Designing a small binder for a Dysgonomas beta-propeller

An exposed strand edge poses an awkward chemical problem. Its backbone offers hydrogen bonds that water already satisfies, and the side chains around it mix greasy surface with charge. A binder has to replace that water while suiting both kinds of neighbour. Here the edge belongs to a six-bladed beta-propeller from Dysgonomas, and the design is a 69-residue minibinder.

Target sequence: MKNFILFLFLSFLFVSCSDNKADDNIVYCTDEMRMIGVGVKHKDGSPYVLDSVKSFIATKEGLKNVSVFKDFNDTFFQYCQKQGTYLFVGDGFDRHFPDFVKPTKWNETKFIGEVDFVGYKKDKELFKKTIKVYTDACHVFCDEKDLAIIYLE

Starting binder: MKKEIETDDAIIIVEEKESGSADITVSFNDHPRRPVFIVPKELAPDVVEVLLELLEDDNSKPLIPLLER

Here is the predicted structure of the unmutated complex.
Amino acid sequence: MKNFILFLFLSFLFVSCSDNKADDNIVYCTDEMRMIGVGVKHKDGSPYVLDSVKSFIATKEGLKNVSVFKDFNDTFFQYCQKQGTYLFVGDGFDRHFPDFVKPTKWNETKFIGEVDFVGYKKDKELFKKTIKVYTDACHVFCDEKDLAIIYLE
Amino acid sequence: MKKEIETDDAIIIVEEKESGSADITVSFNDHPRRPVFIVPKELAPDVVEVLLELLEDDNSKPLIPLLER
Repeated sequence: MKNFILFLFLSFLFVSCSDNKADDNIVYCTDEMRMIGVGVKHKDGSPYVLDSVKSFIATKEGLKNVSVFKDFNDTFFQYCQKQGTYLFVGDGFDRHFPDFVKPTKWNETKFIGEVDFVGYKKDKELFKKTIKVYTDACHVFCDEKDLAIIYLE
Repeated sequence: MKKEIETDDAIIIVEEKESGSADITVSFNDHPRRPVFIVPKELAPDVVEVLLELLEDDNSKPLIPLLER
């Protein structure tokens, strides 16, 4: 009991001496996992069924496939094929760039890097689209013009 | 414009932006993490169809990896 009053004062001082400057610099992210996709269609608008898609980035060790579809089962990809809709990038993309530092303030955005989105059929590359990927403190985004539907044959 | 589609296990929320893209959110009844698909607004019906088929397929847990990230 000799130190009970001291413990109460220390606890009170911690509460009273809280840093008042932290609130403006803290970003709380939503529990969203954001993923960005494009359509791949025949010129008549029907779905283009690709055999596979890859999302390449350049690293010191060469090209690296960072496809979002690595995290899904084949059934999900098969439904995407049926609709001609494919994902090319998602949250966590910046983790592949070891020197990259996310923004820490609201409304700040940074360029992360480029991704080469590539579609294949019968082991043949049908297209390659280079897309710039950005982030705010929480989530990836791309310019809307880069999301245009890819029309093949 | 914002549209909600209820299913047994989740709500699909479609939000079309003036910029020309759409956000399609899957809000599960029992899980706080929400996958969000960002596509051109013209693709929103196609993405909704993918999600409806996936949510009705009991043999597939297609969004489980997202919930574990």

All structures and binding changes here come from a prediction model's assessment of each variant's interface, and none is measured.

In the starting model, the binder's fourth strand pairs with the target's backbone between Asp31 and Gly37, while its first helix lies against target Phe76, Tyr79 and Gln83. Each step edits the best design so far, called the parent sequence. Residues belong to the binder unless marked as the target's.

The first step, Pro35→Tyr + Leu43→Tyr, sharply decreases predicted affinity. On the pairing strand, Tyr35 rests on target Met33 and Met35, which proline only grazes. In the first helix, Tyr43 gives up target Val38 and reaches target Lys41 and Ile149. The added contacts do not explain the loss, and both edits are dropped.

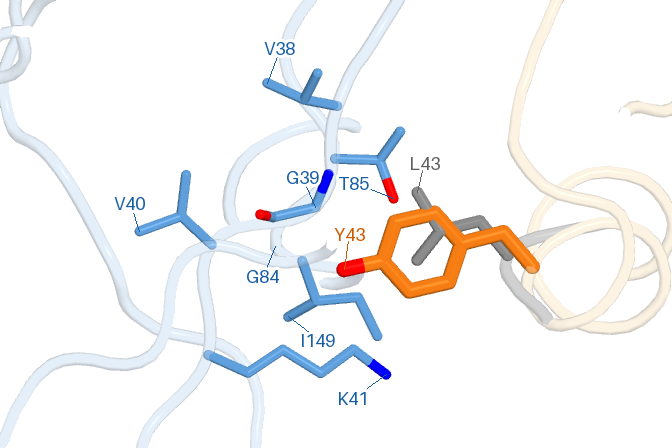
Leu43→Tyr near target Val38, Lys41 and Ile149, with the old side chain gray, the new one orange and target residues blue. Dashes in these pictures mark polar contacts in a single prediction; the text goes by what most predictions agree on, which may be fewer bonds.

With Arg34→Tyr + Phe37→Met, computed binding goes far down. In the parent sequence, Arg34 forms a salt bridge with target Glu32, and Phe37 sits against target Met35, Phe76 and Leu87. The variant cannot be placed reliably, perhaps because its pairing strand loses both a charge and a well-fitted ring.

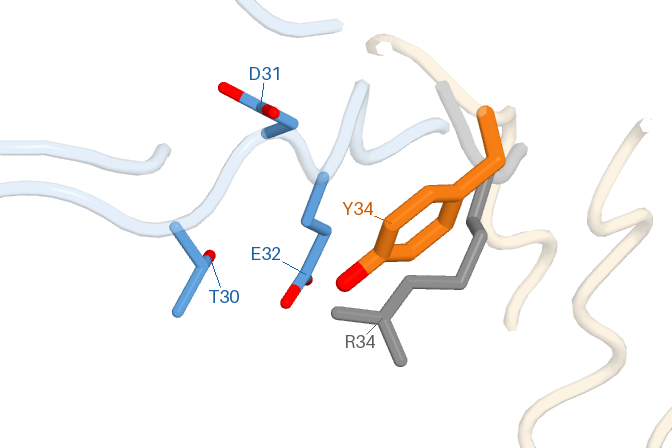
Arg34→Tyr beside target Thr30, Asp31 and Glu32.

Leu63→Met + Pro65→Thr leaves predicted affinity about the same. Either side chain at 63, in the second helix, only brushes target Phe72. In the following loop, Thr65 loses proline's contact with target Asp71, but Leu66 picks it up, which may compensate. The parent sequence stays.

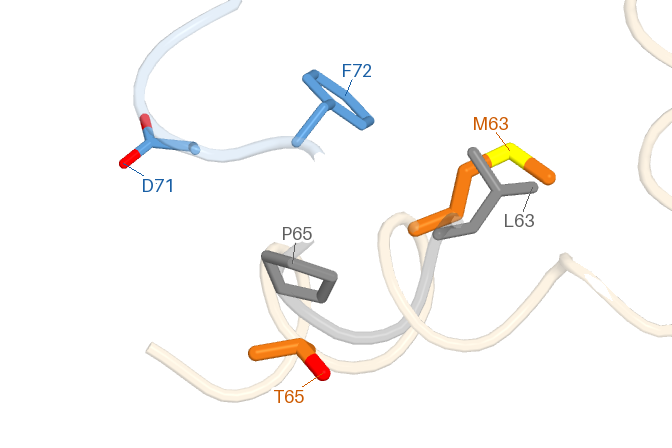
Leu63→Met and Pro65→Thr with target Asp71 and Phe72.

The predicted effect of Arg33→His + Pro40→Leu + Glu53→His + Leu54→Ser is strongly negative, and no dependable complex emerges. Originally, Glu53 pairs with target Lys82 and Leu54 covers target Phe76 and Tyr79, so the helix plausibly loses its grip. Arg33 and Pro40 also touch the target, however, and could share the blame.

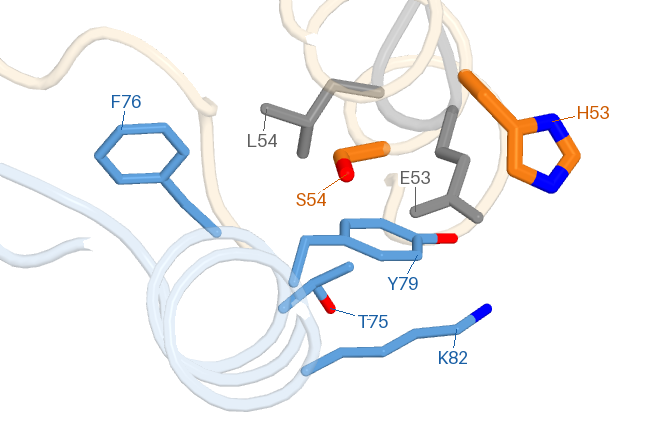
Leu54→Ser and Glu53→His laid onto the earlier pose, near target Phe76, Tyr79 and Lys82.

Ser19→Gly + Glu49→Gln + Leu67→Ala + Arg69→Gln increases predicted affinity, and all four edits enter the parent sequence. Local contacts do not explain why. Gly19 and Ala67 remain peripheral, Gln49 still lies against target Gln83, and Gln69 gives up a salt bridge to target Asp71. Elsewhere, Pro35, Pro62 and Pro65 gain contacts with target Met33, Thr75 and Phe72 respectively, suggesting that the binder settles differently.

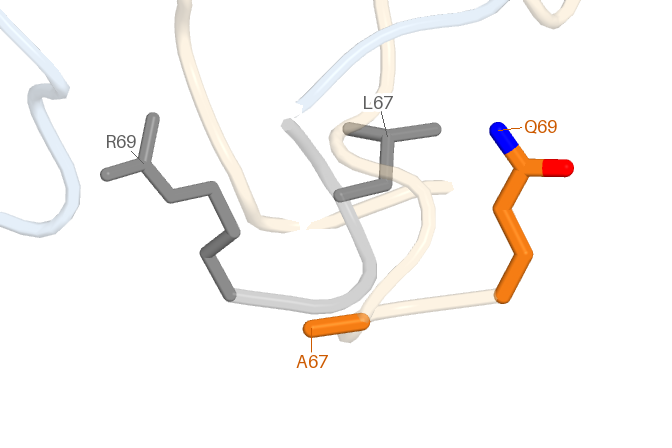
Arg69→Gln and Leu67→Ala, with the old binder laid onto the new pose and no target residue close enough to draw.

After Gly20→Phe + Ile38→Arg, computed binding drops steeply. Gly20, in the third strand, normally makes a backbone hydrogen bond to target Glu144, while Ile38 pairs with the target's strand and leans on its Arg34 and Ile36. An arginine here may be repelled by target Arg34, though the variant's position is too uncertain to tell.

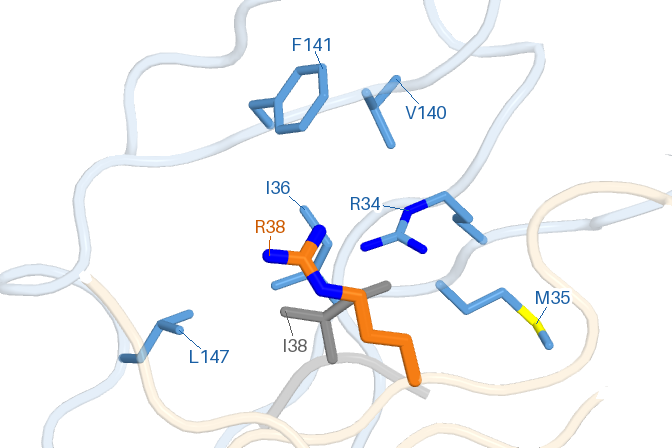
Ile38→Arg superimposed on the earlier pose, near target Arg34, Ile36 and Leu147.

Ile38→Val + Glu42→Tyr + Ile64→Val + Leu66→Lys has a large negative predicted effect. Valine offers less surface at the strand's centre, tyrosine replaces a contact with target Ile149, and lysine puts charge where Leu66 meets target Phe72. Without a trustworthy modelled complex, the causes cannot be separated.

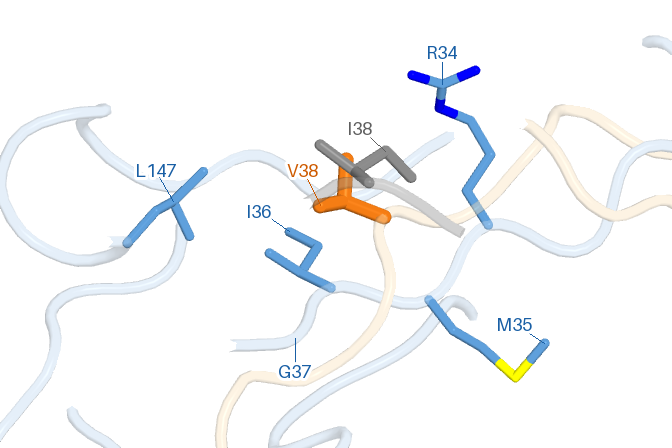
Ile38→Val on the earlier pose, beside target Arg34, Ile36 and Gly37.

Predicted affinity decreases greatly with Phe37→Asn + Leu43→Tyr, and the binding arrangement becomes uncertain. Small, polar asparagine seems a poor substitute for a ring among target Met35, Phe76 and Leu87. Tyr43 also featured in an earlier loss and may contribute.

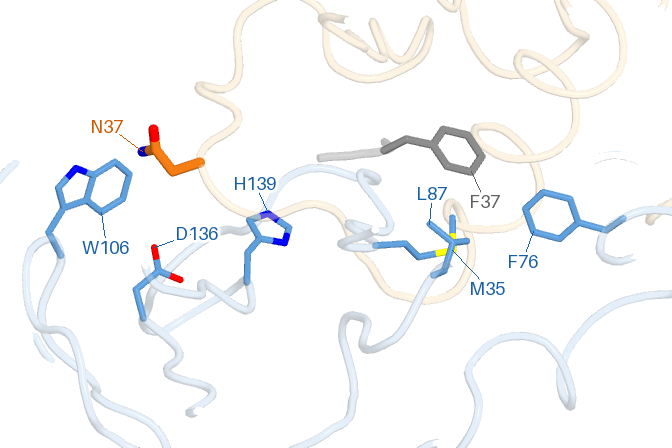
Phe37→Asn on the earlier pose, facing target Met35, Phe76 and Leu87.

Ser21→Glu + Asp23→Gln + Arg34→Asn + Phe37→Leu sends computed binding far down, leaving no convincing placement. Ser21 hydrogen-bonds to target Glu144 in the parent sequence, so glutamate there could bring like charges together. Gln23 also removes the charge that pairs with target Arg34, while Leu37 removes the aromatic ring.

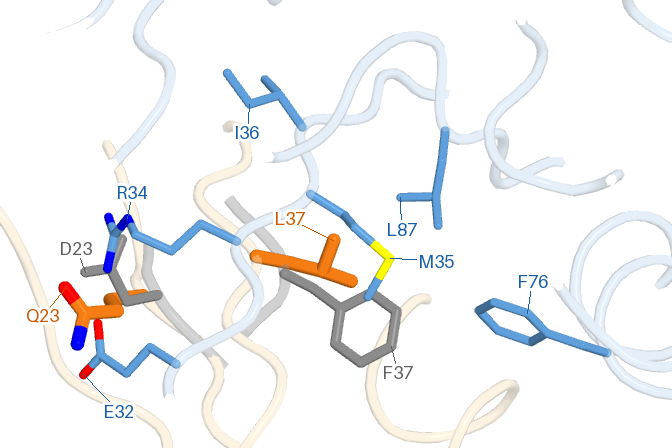
Phe37→Leu and Asp23→Gln on the earlier pose, with target Arg34, Met35 and Phe76.

For Pro32→Leu + Val36→Ile, the predicted effect is strongly negative. Leu32 stays at the margin, and Ile36 keeps valine's backbone bonds and its contacts with target Glu32 and Arg34. However, Asp23 loses its salt bridge, and Pro62 parts from target Thr75 and Phe76. Extra bulk on the strand or a looser loop may shift the binder.

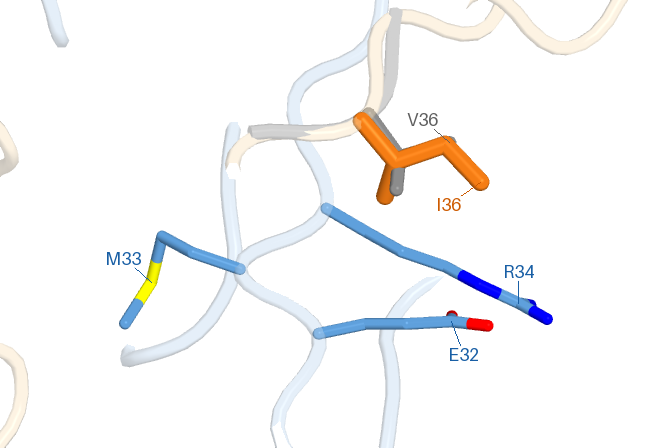
Val36→Ile against target Glu32, Met33 and Arg34.

Computed binding is essentially unchanged by Glu42→Gln + Leu54→Val, and neither edit is kept. Gln42 eases away from target Ile149, while Val54 retains target Tyr79 but no longer reaches target Thr75 or Phe76. This helix position apparently tolerates a smaller hydrophobic residue.

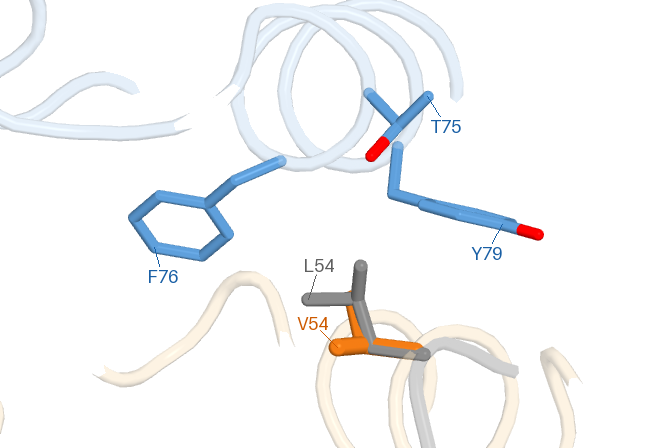
Leu54→Val near target Thr75, Phe76 and Tyr79.

Asp8→Pro + Phe37→Leu greatly decreases predicted affinity, and the model cannot settle on a complex. Asp8 has no steady target contact, which points to Phe37: leucine is hydrophobic but may not fill the space as a flat ring does. Proline could also disturb the binder's own loop.

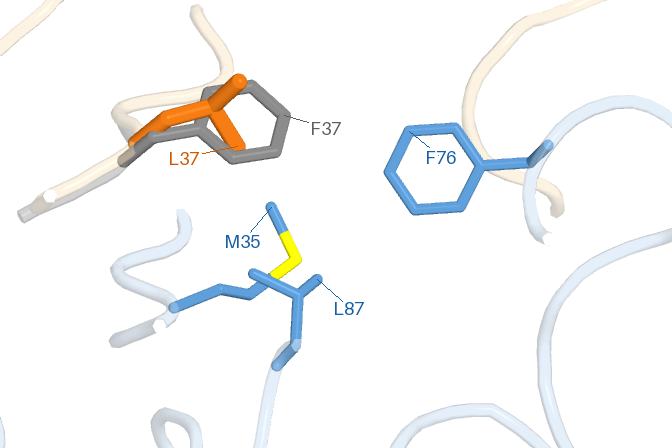
Phe37→Leu on the earlier pose, among target Met35, Phe76 and Leu87.

With Ile38→Thr + Leu43→Asp, computed binding goes down sharply. Thr38 keeps the strand pairing and hydrogen-bonds to target Arg34. Asp43 trades leucine's packing for a hydrogen bond to target Gly39 and a salt bridge with target Lys41, while Asp46 loses its own bridge to that lysine. Swapping partners may not repay the cost of partly burying a charge.

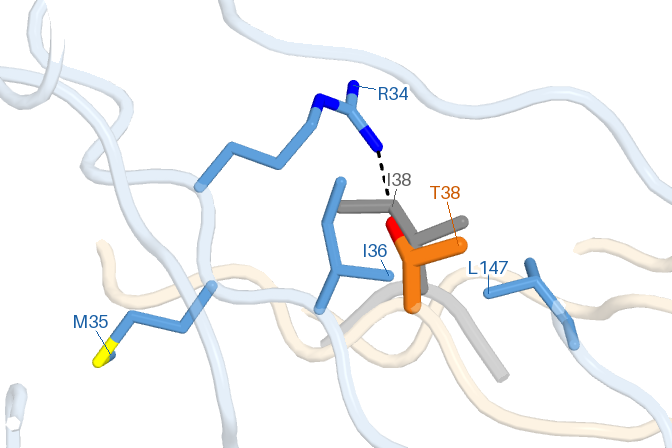
Ile38→Thr with target Arg34, Ile36 and Leu147.

With Leu43→Gln + Pro62→Glu, computed binding goes up, and the pair joins the parent sequence. Gln43 leaves target Val38, touches target Ile149, and hydrogen-bonds to target Thr85 and the backbone of target Gln83. Pro40 gains contact with target Val38 and Ala148, while Glu62 keeps target Asn73 and Thr75 but loses target Phe76. A neutral amide seems well suited to the polar groups around position 43, although neither edit is tested alone.

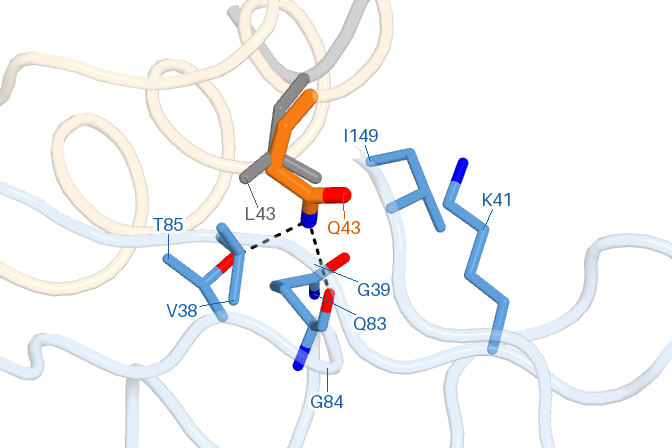
Leu43→Gln among target Gly39, Gln83, Thr85 and Ile149.

The predicted effect of Asp46→Pro + Leu54→Thr, both in the first helix, is negative. Pro46 forfeits the salt bridge to target Lys41, and Thr54 keeps target Tyr79 but loses target Phe76. Valine lost that contact too without evident cost, so threonine's polarity or the proline is the likelier cause.

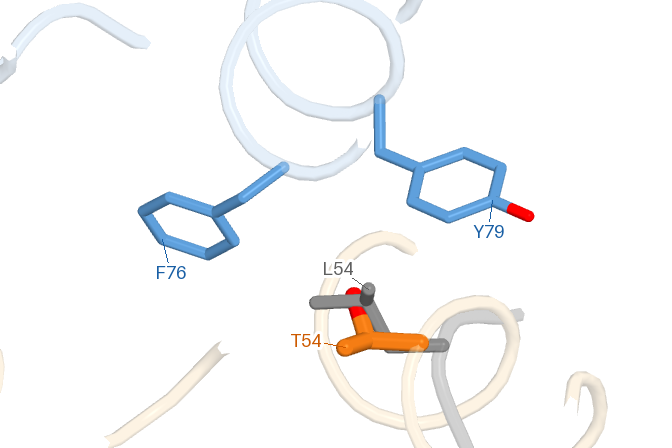
Leu54→Thr beside target Phe76 and Tyr79.

Ile38→Met + Asp57→Phe + Asn59→Glu + Pro65→Val brings a large decrease in predicted affinity. Met38 preserves the backbone pairing but stops touching target Arg34. The hydrogen bonds from positions 57 and 59 to target Tyr79 disappear, as does Pro65's hold on target Met33 and Phe72. These scattered losses probably add up.

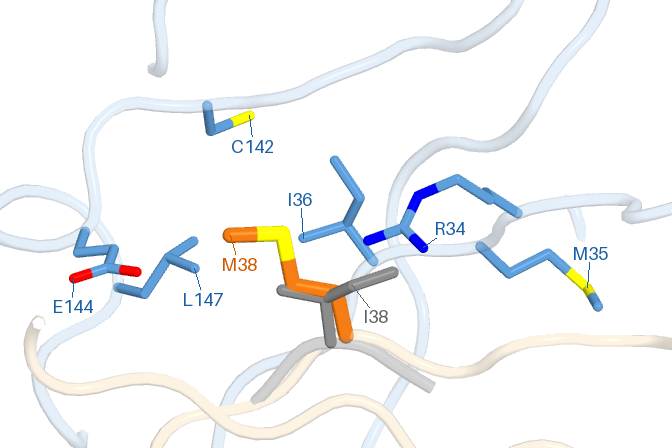
Ile38→Met near target Arg34, Ile36 and Leu147.

Computed binding falls steeply with Pro32→His + Pro40→Phe + Glu42→Arg + Leu63→Met. In the parent sequence, Pro40 nestles among target Val38, Leu147, Ala148 and Ile149, where phenylalanine may be too large. That remains a guess, since the variant has no reliable placement.

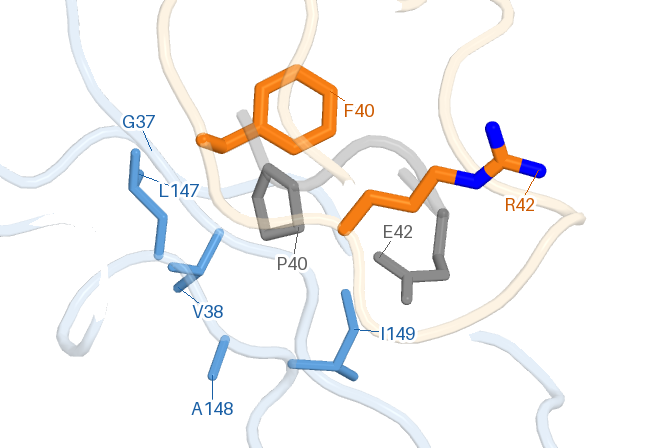
Pro40→Phe and Glu42→Arg on the earlier pose, near target Val38, Leu147 and Ile149.

Ile38→Thr + Asp46→Pro has a roughly neutral predicted effect and is not carried forward. Thr38 keeps isoleucine's contacts and adds a hydrogen bond to target Arg34, while Pro46 loses the bridge to target Lys41. Unless the two offset each other, both are tolerated, which suggests that their earlier partners, Asp43 and Thr54, drove those losses.

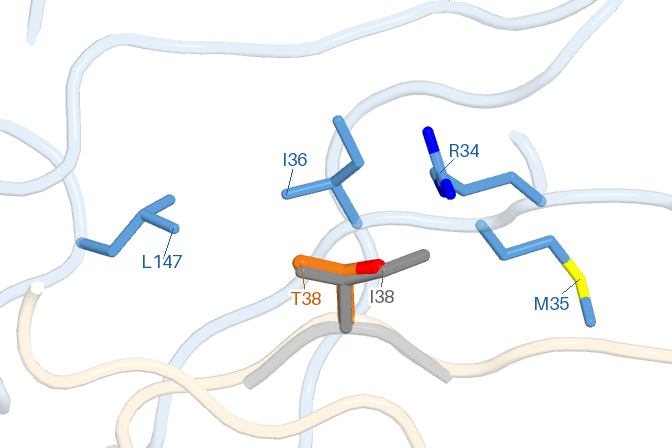
Ile38→Thr beside target Arg34, Met35 and Ile36.

The best design carries Ser19→Gly + Leu43→Gln + Glu49→Gln + Pro62→Glu + Leu67→Ala + Arg69→Gln. Its computed binding is far better than the starting design's, and its interface is modelled with confidence.

Final binder: MKKEIETDDAIIIVEEKEGGSADITVSFNDHPRRPVFIVPKEQAPDVVQVLLELLEDDNSKELIPLAEQ

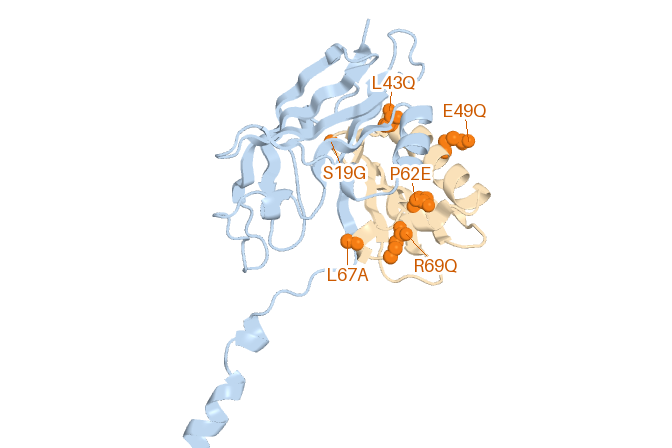
The final complex, with the target pale blue, the binder pale orange and side chains that differ from the start as orange spheres.

The predictions favor a binder that pairs residues 34 to 38 with the target's strand edge and keeps the side chains there closely fitted: valine at 36, phenylalanine at 37 against target Met35, Phe76 and Leu87, and a beta-branched residue such as isoleucine or threonine at 38, followed by a compact proline at 40. In the first helix, they favor a neutral hydrogen-bonding glutamine at 43 and a hydrophobic residue at 54. Around this core, Asp57 and Asn59 hydrogen-bond to target Tyr79, while Asp23, Arg34 and Glu53 meet opposite charges.

Because every step combines edits, these preferences are inferences. They argue against removing the ring at 37, adding bulk at 36 or 40, putting a long or positive side chain at 38, using tyrosine or aspartate at 43, and making 54 polar.